Biochemist: This site on 2-dehydro-3-deoxygalactonokinase, from Enterobacteriaceae, sets greasy helices beside exposed strands and polar loops. How does a minibinder cover the hydrocarbon while satisfying the polar groups?

The target sequence is MTARYIAIDWGSTNLRAWLYQGDHCLDSRQSEAGVTRLNGKSPAAVLAEVTTDWREENTPVVMAGMVGSNVGWKVAPYLSVPARFSSIGEQLTSAGDNIWIIPGLCVSHDDNHNVMRGEETQLIGARTLAPSSLYVMPGTHCKWVQADSQQINDFRTVMTGELHHLLLKSLIDWRRFAAAGKLCRCFRGWSWSVALMLPTYCRSF

The starting binder is MREFNKEEREPLDDFLRDLAKRVLKLTPYDKVEIKPQEALYDDEEPNVYLKVIVLFSLNGEIQMSHVIEVN

Co-folded model of the target and the binder:
Amino acid sequence: MTARYIAIDWGSTNLRAWLYQGDHCLDSRQSEAGVTRLNGKSPAAVLAEVTTDWREENTPVVMAGMVGSNVGWKVAPYLSVPARFSSIGEQLTSAGDNIWIIPGLCVSHDDNHNVMRGEETQLIGARTLAPSSLYVMPGTHCKWVQADSQQINDFRTVMTGELHHLLLKSLIDWRRFAAAGKLCRCFRGWSWSVALMLPTYCRSF
Amino acid sequence: MREFNKEEREPLDDFLRDLAKRVLKLTPYDKVEIKPQEALYDDEEPNVYLKVIVLFSLNGEIQMSHVIEVN
């Protein structure tokens, strides 16, 4: 008899739960009780409600996502990339009562500082289905992951086009204005908010 | 090219602080910082080189970063 387990994707605004026996999904549920939407209930109370009738014989629960963040149930560590895929399952954080939280992943080198919590489970699933050296994890913020057959090597979060445009245009405009401002030193004290109100006609200079 | 002096750096820091406030409004994060990594000025042919890092945080923890360079 293959043992049962419960998998939970517990994000900021919702959660999804699955009851498995081996590779077989026996049932699934979802709730809008993400970690920012507990409505005064403890995470343990929400879990008990979502898993009603599933936890006979102290069925193990494995959770991923923002539930392991500092705004969630219990802080789970980050594994620093490069990290082996196998290390994720070896470093679960106990929330007691046979309840476990998957570690997040982090990268911090040069100019790349990034984290994930939850997406690493999607990455493991994608790897199982179609092994690759590059994975794209869709979501509110798309993540690009570089990996090989045994480990995760690096990842980045992709900036949205609107955000990138605001940053780039603002920096370019300020640079041009700053270069021109050296020729007119009386503008040294200008607030950038005032400068941003000026027409963009200086683009031709 | 030379590095920005103090009198040049203050307006840059003010600008980046204001820009970070505008960027924050477009994100789900609770803090955005924009820090200069390089700021160079050419006194002979007025031109500015900027390299900045943008840091996005949630509850005191950096979630992601981006480097932007303009010249």

Structural biologist: It lays helix 1 and its sheet against the target's L163, L167, L171 and W174, while strand 3 pairs with the target's H113 and V115. Every structure here, and every rise, fall or tie in binding, is computed rather than measured.

Biochemist: Can Q37->K + M64->E out-bind the starting binder?

Structural biologist: Yes, it is predicted to, and it becomes the working design. On strand 1, Q37 hydrogen-bonds to the target's D111, whereas lysine finds no stable partner here. On strand 3, glutamate rests against the target's T157 as methionine does. These contacts don't explain the gain.

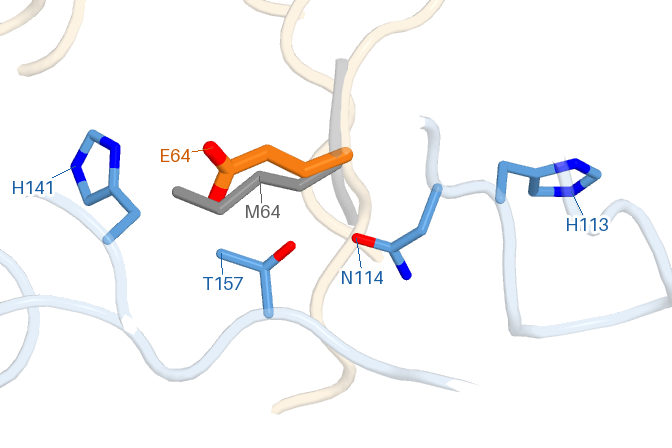
M64->E near the target's H141 and T157, with the old side chain gray, the new orange and target residues blue. These views use one predicted model apiece and draw its polar contacts as dashes; some don't hold up in repeat predictions, and the text doesn't count them.

Biochemist: Gain, loss or no change from L50->V + E61->Q?

Structural biologist: No change is predicted, so neither edit stays. On strand 2, L50 grazes the target's L171 and W174, and valine settles against W174. On strand 3, glutamine keeps glutamate's hydrogen bond to the target's Y78, which apparently needs no charge.

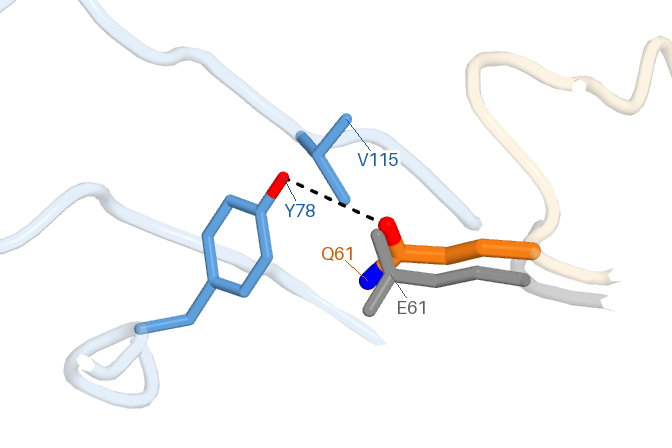
E61->Q with the target's Y78 and V115.

Biochemist: Is binding preserved with L16->V + V23->F, both in helix 1?

Structural biologist: No, predicted binding is reduced. Valine loses L16's faint contact with the target's L171. Phenylalanine adds the target's L166 to V23's partners, L163 and L167, but the binder's L19 leaves L171. The ring may disturb neighboring packing.

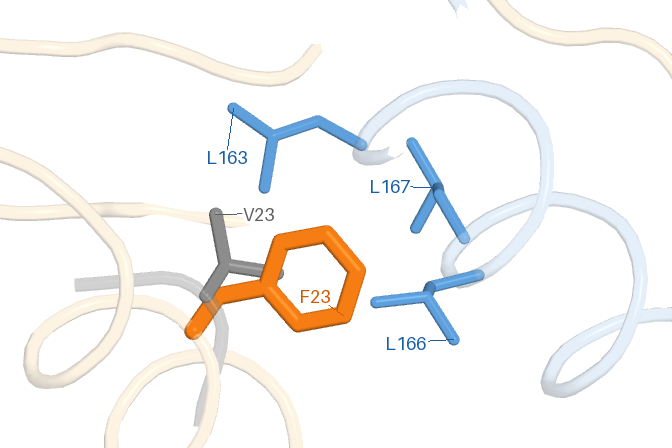
V23->F with the target's L163, L166 and L167.

Biochemist: In what direction, if any, would R22->F + P28->S move binding?

Structural biologist: Sharply downward in the prediction. R22, on helix 1, skims the target's L166 and S170, but phenylalanine meets F155 and R156 in a shifted pose. In the following loop, serine loses proline's light touch on the target's H141. The binder's F15 and L19 both leave L171, a plausible cost.

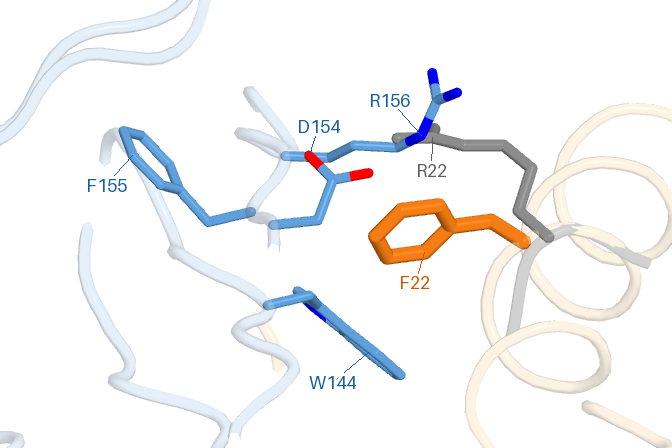
R22->F with the target's F155 and R156, the old binder laid onto the new pose.

Biochemist: Can F15->P + Y29->H out-bind the working design?

Structural biologist: No, it is predicted to fall far short, with no reliable pose. F15, on helix 1, normally lies against the target's S170, L171, W174 and W192, while loop residue Y29 only brushes H141. Proline removes the ring and a helical backbone NH, making it the likelier culprit.

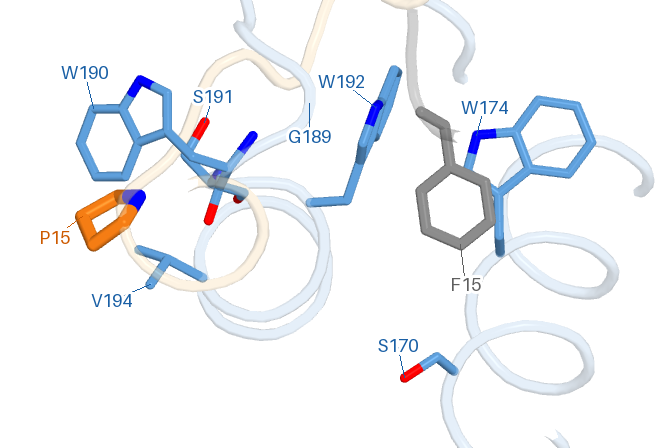
F15->P near the target's W174 and W192, the variant laid onto the earlier design's pose.

Biochemist: Gain, loss or no change from F15->M + Q63->E?

Structural biologist: A predicted loss. Methionine still reaches the target's L171, W174 and W192 but misses S170; a flexible chain may fit between tryptophans less well than a flat ring. On strand 3, glutamate keeps Q63's backbone pairing with the target's V115 and adds packing, though its charge could also cost something.

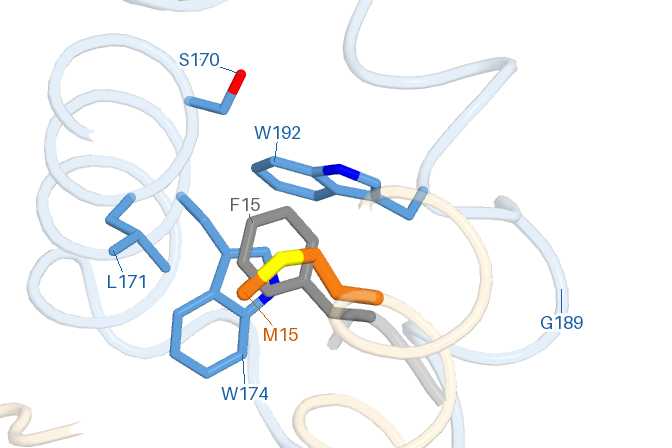
F15->M with the target's S170, L171, W174 and W192.

Biochemist: Is binding preserved with E64->F + V67->E, both on strand 3?

Structural biologist: No, it is expected to weaken. Phenylalanine extends position 64's contact from the target's T157 to N114, H141 and M159. But glutamate largely gives up V67's packing on the target's D111, and the binder's S65 loses its hydrogen bond to that residue's backbone. Repulsion between the acids may contribute.

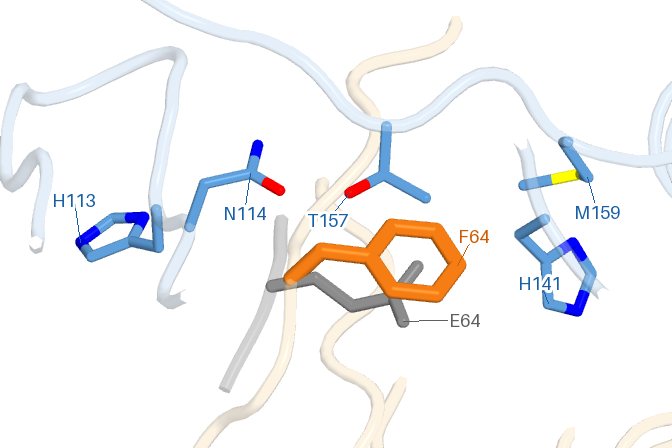
E64->F with the target's N114, H141, T157 and M159.

Biochemist: Which way, if any, would F15->N + L19->F move binding?

Structural biologist: Steeply downward, as modelled. Small, polar asparagine holds none of F15's contacts. One helical turn along, phenylalanine keeps L19's contacts with the target's L167 and S170 but misses L171. The pose shifts, and the binder's F4 and L12 leave W174, so a ring at 19 seems no replacement.

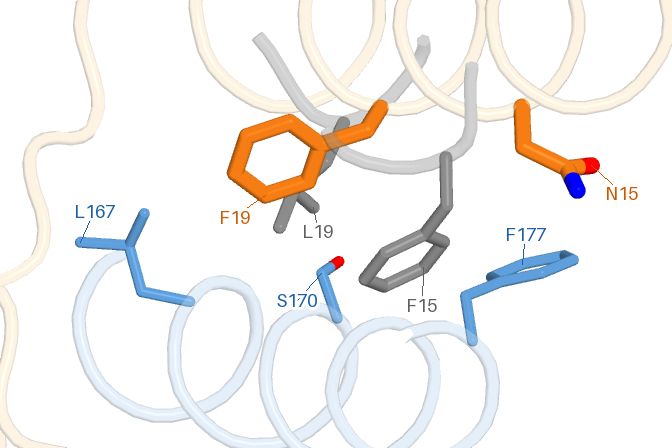
F15->N + L19->F near the target's L167 and S170, the old binder laid onto the new pose.

Biochemist: Can P11->K + I53->E out-bind the working design?

Structural biologist: No, it falls short in the prediction. On helix 1, lysine merely trades proline's glancing contact with the target's L183 for C184 and R185. On strand 2, I53 packs against the target's D111, whereas glutamate just grazes D110 and H113. An acid probably suits this acidic loop poorly.

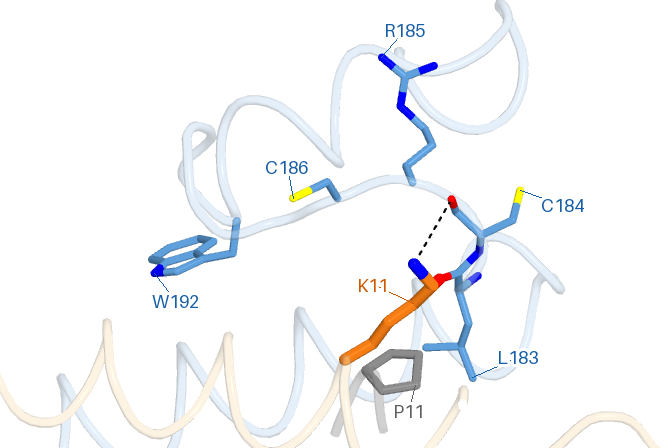
P11->K with the target's L183, C184 and R185.

Biochemist: Gain, loss or no change from V48->Y + Q63->L?

Structural biologist: A computed loss. On strand 2, tyrosine keeps valine's packing on the target's R175, A178 and A179, and a backbone hydrogen bond to R175 appears. Leucine preserves the pairing with the target's V115. The binder's S65 again loses its bond to D111, but the cause of the decline is unclear.

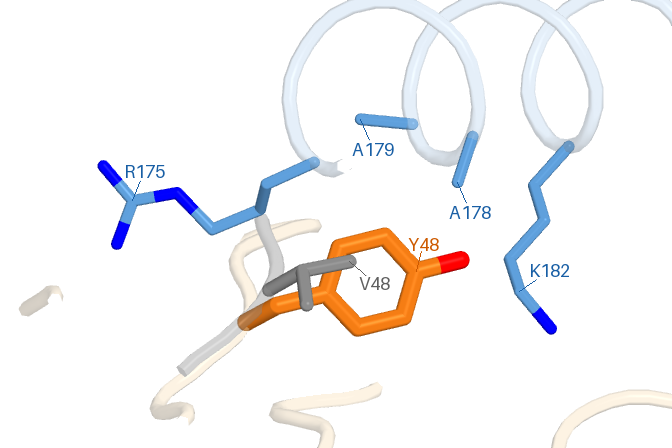
V48->Y with the target's R175, A178 and A179.

Biochemist: Is binding preserved with F15->G + R22->K?

Structural biologist: No, the modelled binding drops. Glycine has no side chain to cover the target's L171 and tryptophans, and it tends to loosen helices. Lysine swaps R22's marginal contacts for an equally faint one with the target's S191. The missing ring probably matters more.

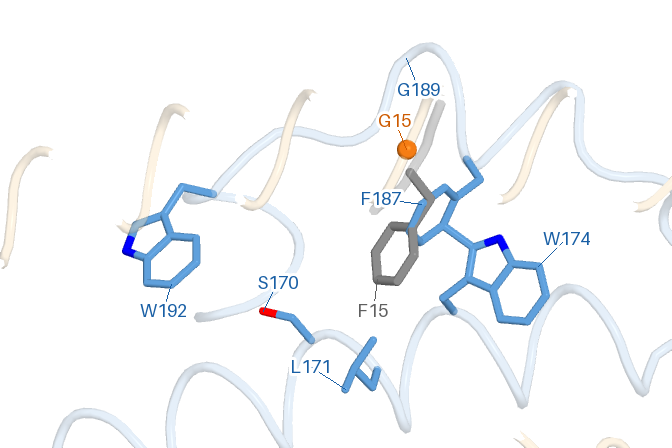
F15->G with the target's L171, W174 and W192.

Biochemist: In what direction, if any, would L26->K + P28->D move binding?

Structural biologist: Upward, by prediction, and this becomes the working design. At the end of helix 1, L26 packs on the target's L163; lysine instead lays its hydrocarbon stem on L166 and forms a salt bridge with E162. Aspartate turns P28's slight contact with the target's H141 into a hydrogen bond, and the binder's Y29 packs there too. Matching these polar groups plausibly helps, though the credit can't be divided.

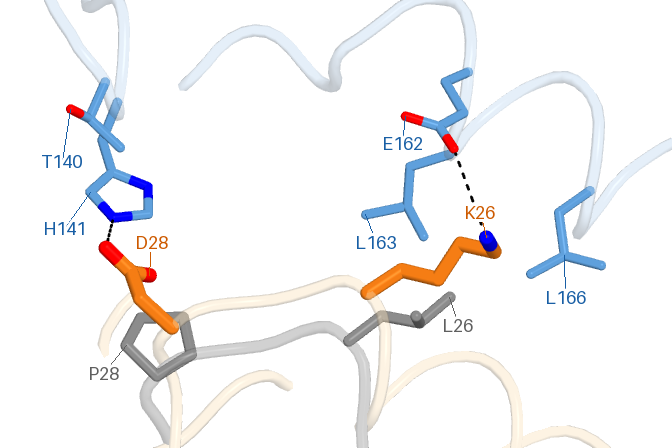
L26->K + P28->D with the target's H141, E162, L163 and L166.

Biochemist: Can E7->R + F15->A out-bind that working design?

Structural biologist: No, it is predicted to fall far behind, and no dependable pose emerges. Alanine's methyl cannot span F15's patch, which now includes the target's L196. E7, early in helix 1, lies near the target's R188, so arginine might add repulsion.

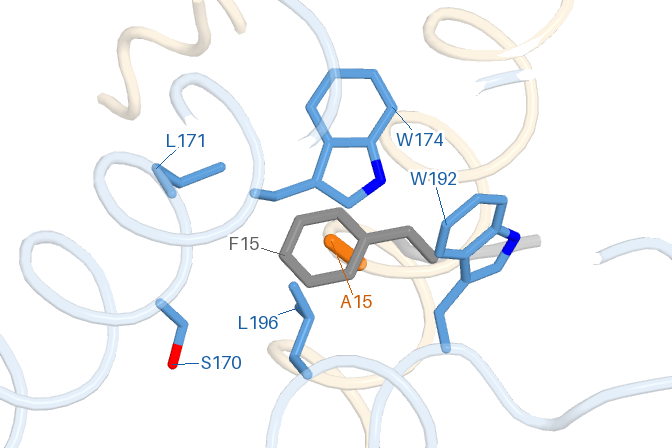
F15->A near the target's W174, W192 and L196, the variant laid onto the earlier design's pose.

Biochemist: Gain, loss or no change from E64->Q + S65->V?

Structural biologist: A large predicted loss. Glutamine stays on the target's T157 but lacks the hydrogen bond E64 now makes to H141. Valine keeps the strand pairing with the target's H113 but has no hydroxyl to bond with the backbone of D111 and H113. Either loss could matter.

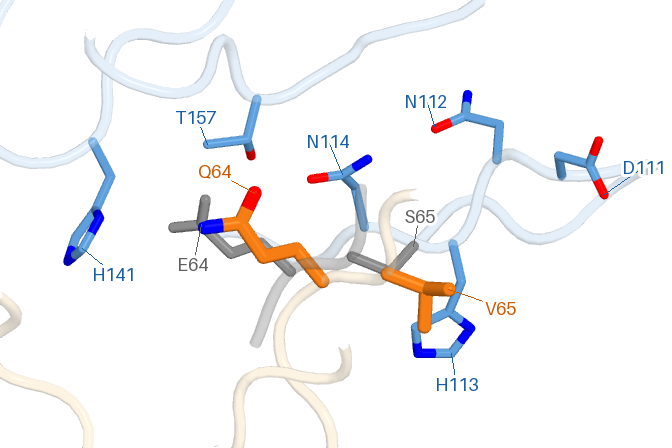
E64->Q + S65->V with the target's D111, H113, H141 and T157.

Biochemist: Is binding preserved with E10->K + V67->S?

Structural biologist: Yes, essentially preserved in the prediction, and the working design stands. Position 10, on helix 1, has no lasting target contact with either charge. Serine sits against the target's D111 as valine does, suggesting that a small neutral residue suffices.

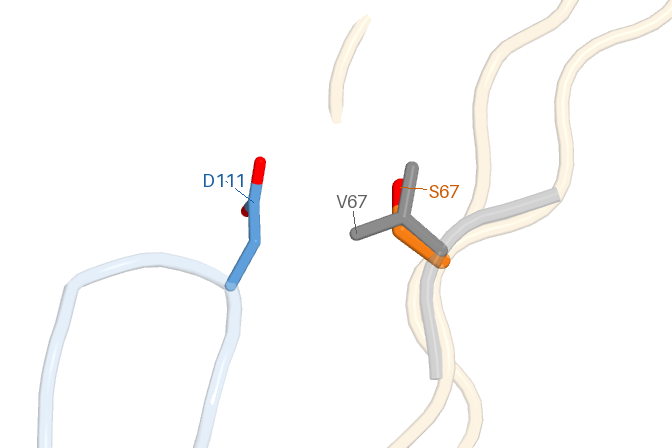
V67->S with the target's D111.

Biochemist: Which design is best overall?

Structural biologist: The one carrying Q37->K + M64->E + L26->K + P28->D, predicted to bind far better than the start. Its interface is confidently modelled, and here K37 does form a salt bridge with the target's D111.

Its sequence is MREFNKEEREPLDDFLRDLAKRVLKKTDYDKVEIKPKEALYDDEEPNVYLKVIVLFSLNGEIQESHVIEVN

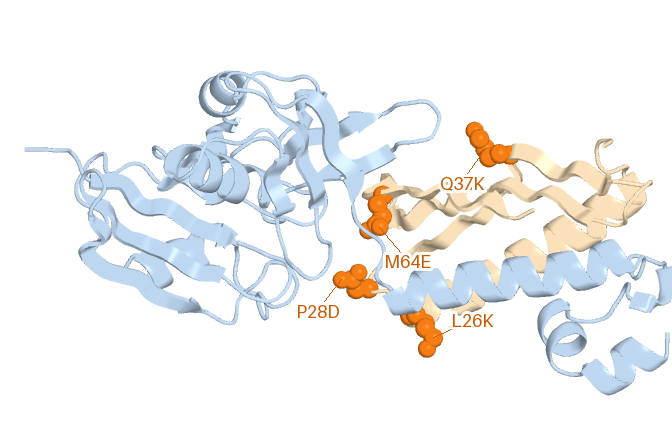
The final complex, with the target pale blue, the binder pale orange and the changed side chains as orange spheres.

Biochemist: So what does this target want from a binder?

Structural biologist: The predictions favor a hydrophobic center with a well-matched polar rim. Keep the binder's F15 ring against the target's W174 and W192, and aliphatic L19, V23, V52, V54, I68 and V70 over the target's leucines. Keep strand 3 paired, with serine's hydroxyl at 65. At the rim, they favor lysines at 26 and 37 facing the target's E162 and D111, and acids at 28 and 64 beside its H141.

They disfavor designs that replace F15, put acids at 53 or 67 near the target's D111, or add rings at 19, 22, 23, 48 or 64 for extra contact. Since every edit comes paired with another, each of these preferences remains an inference.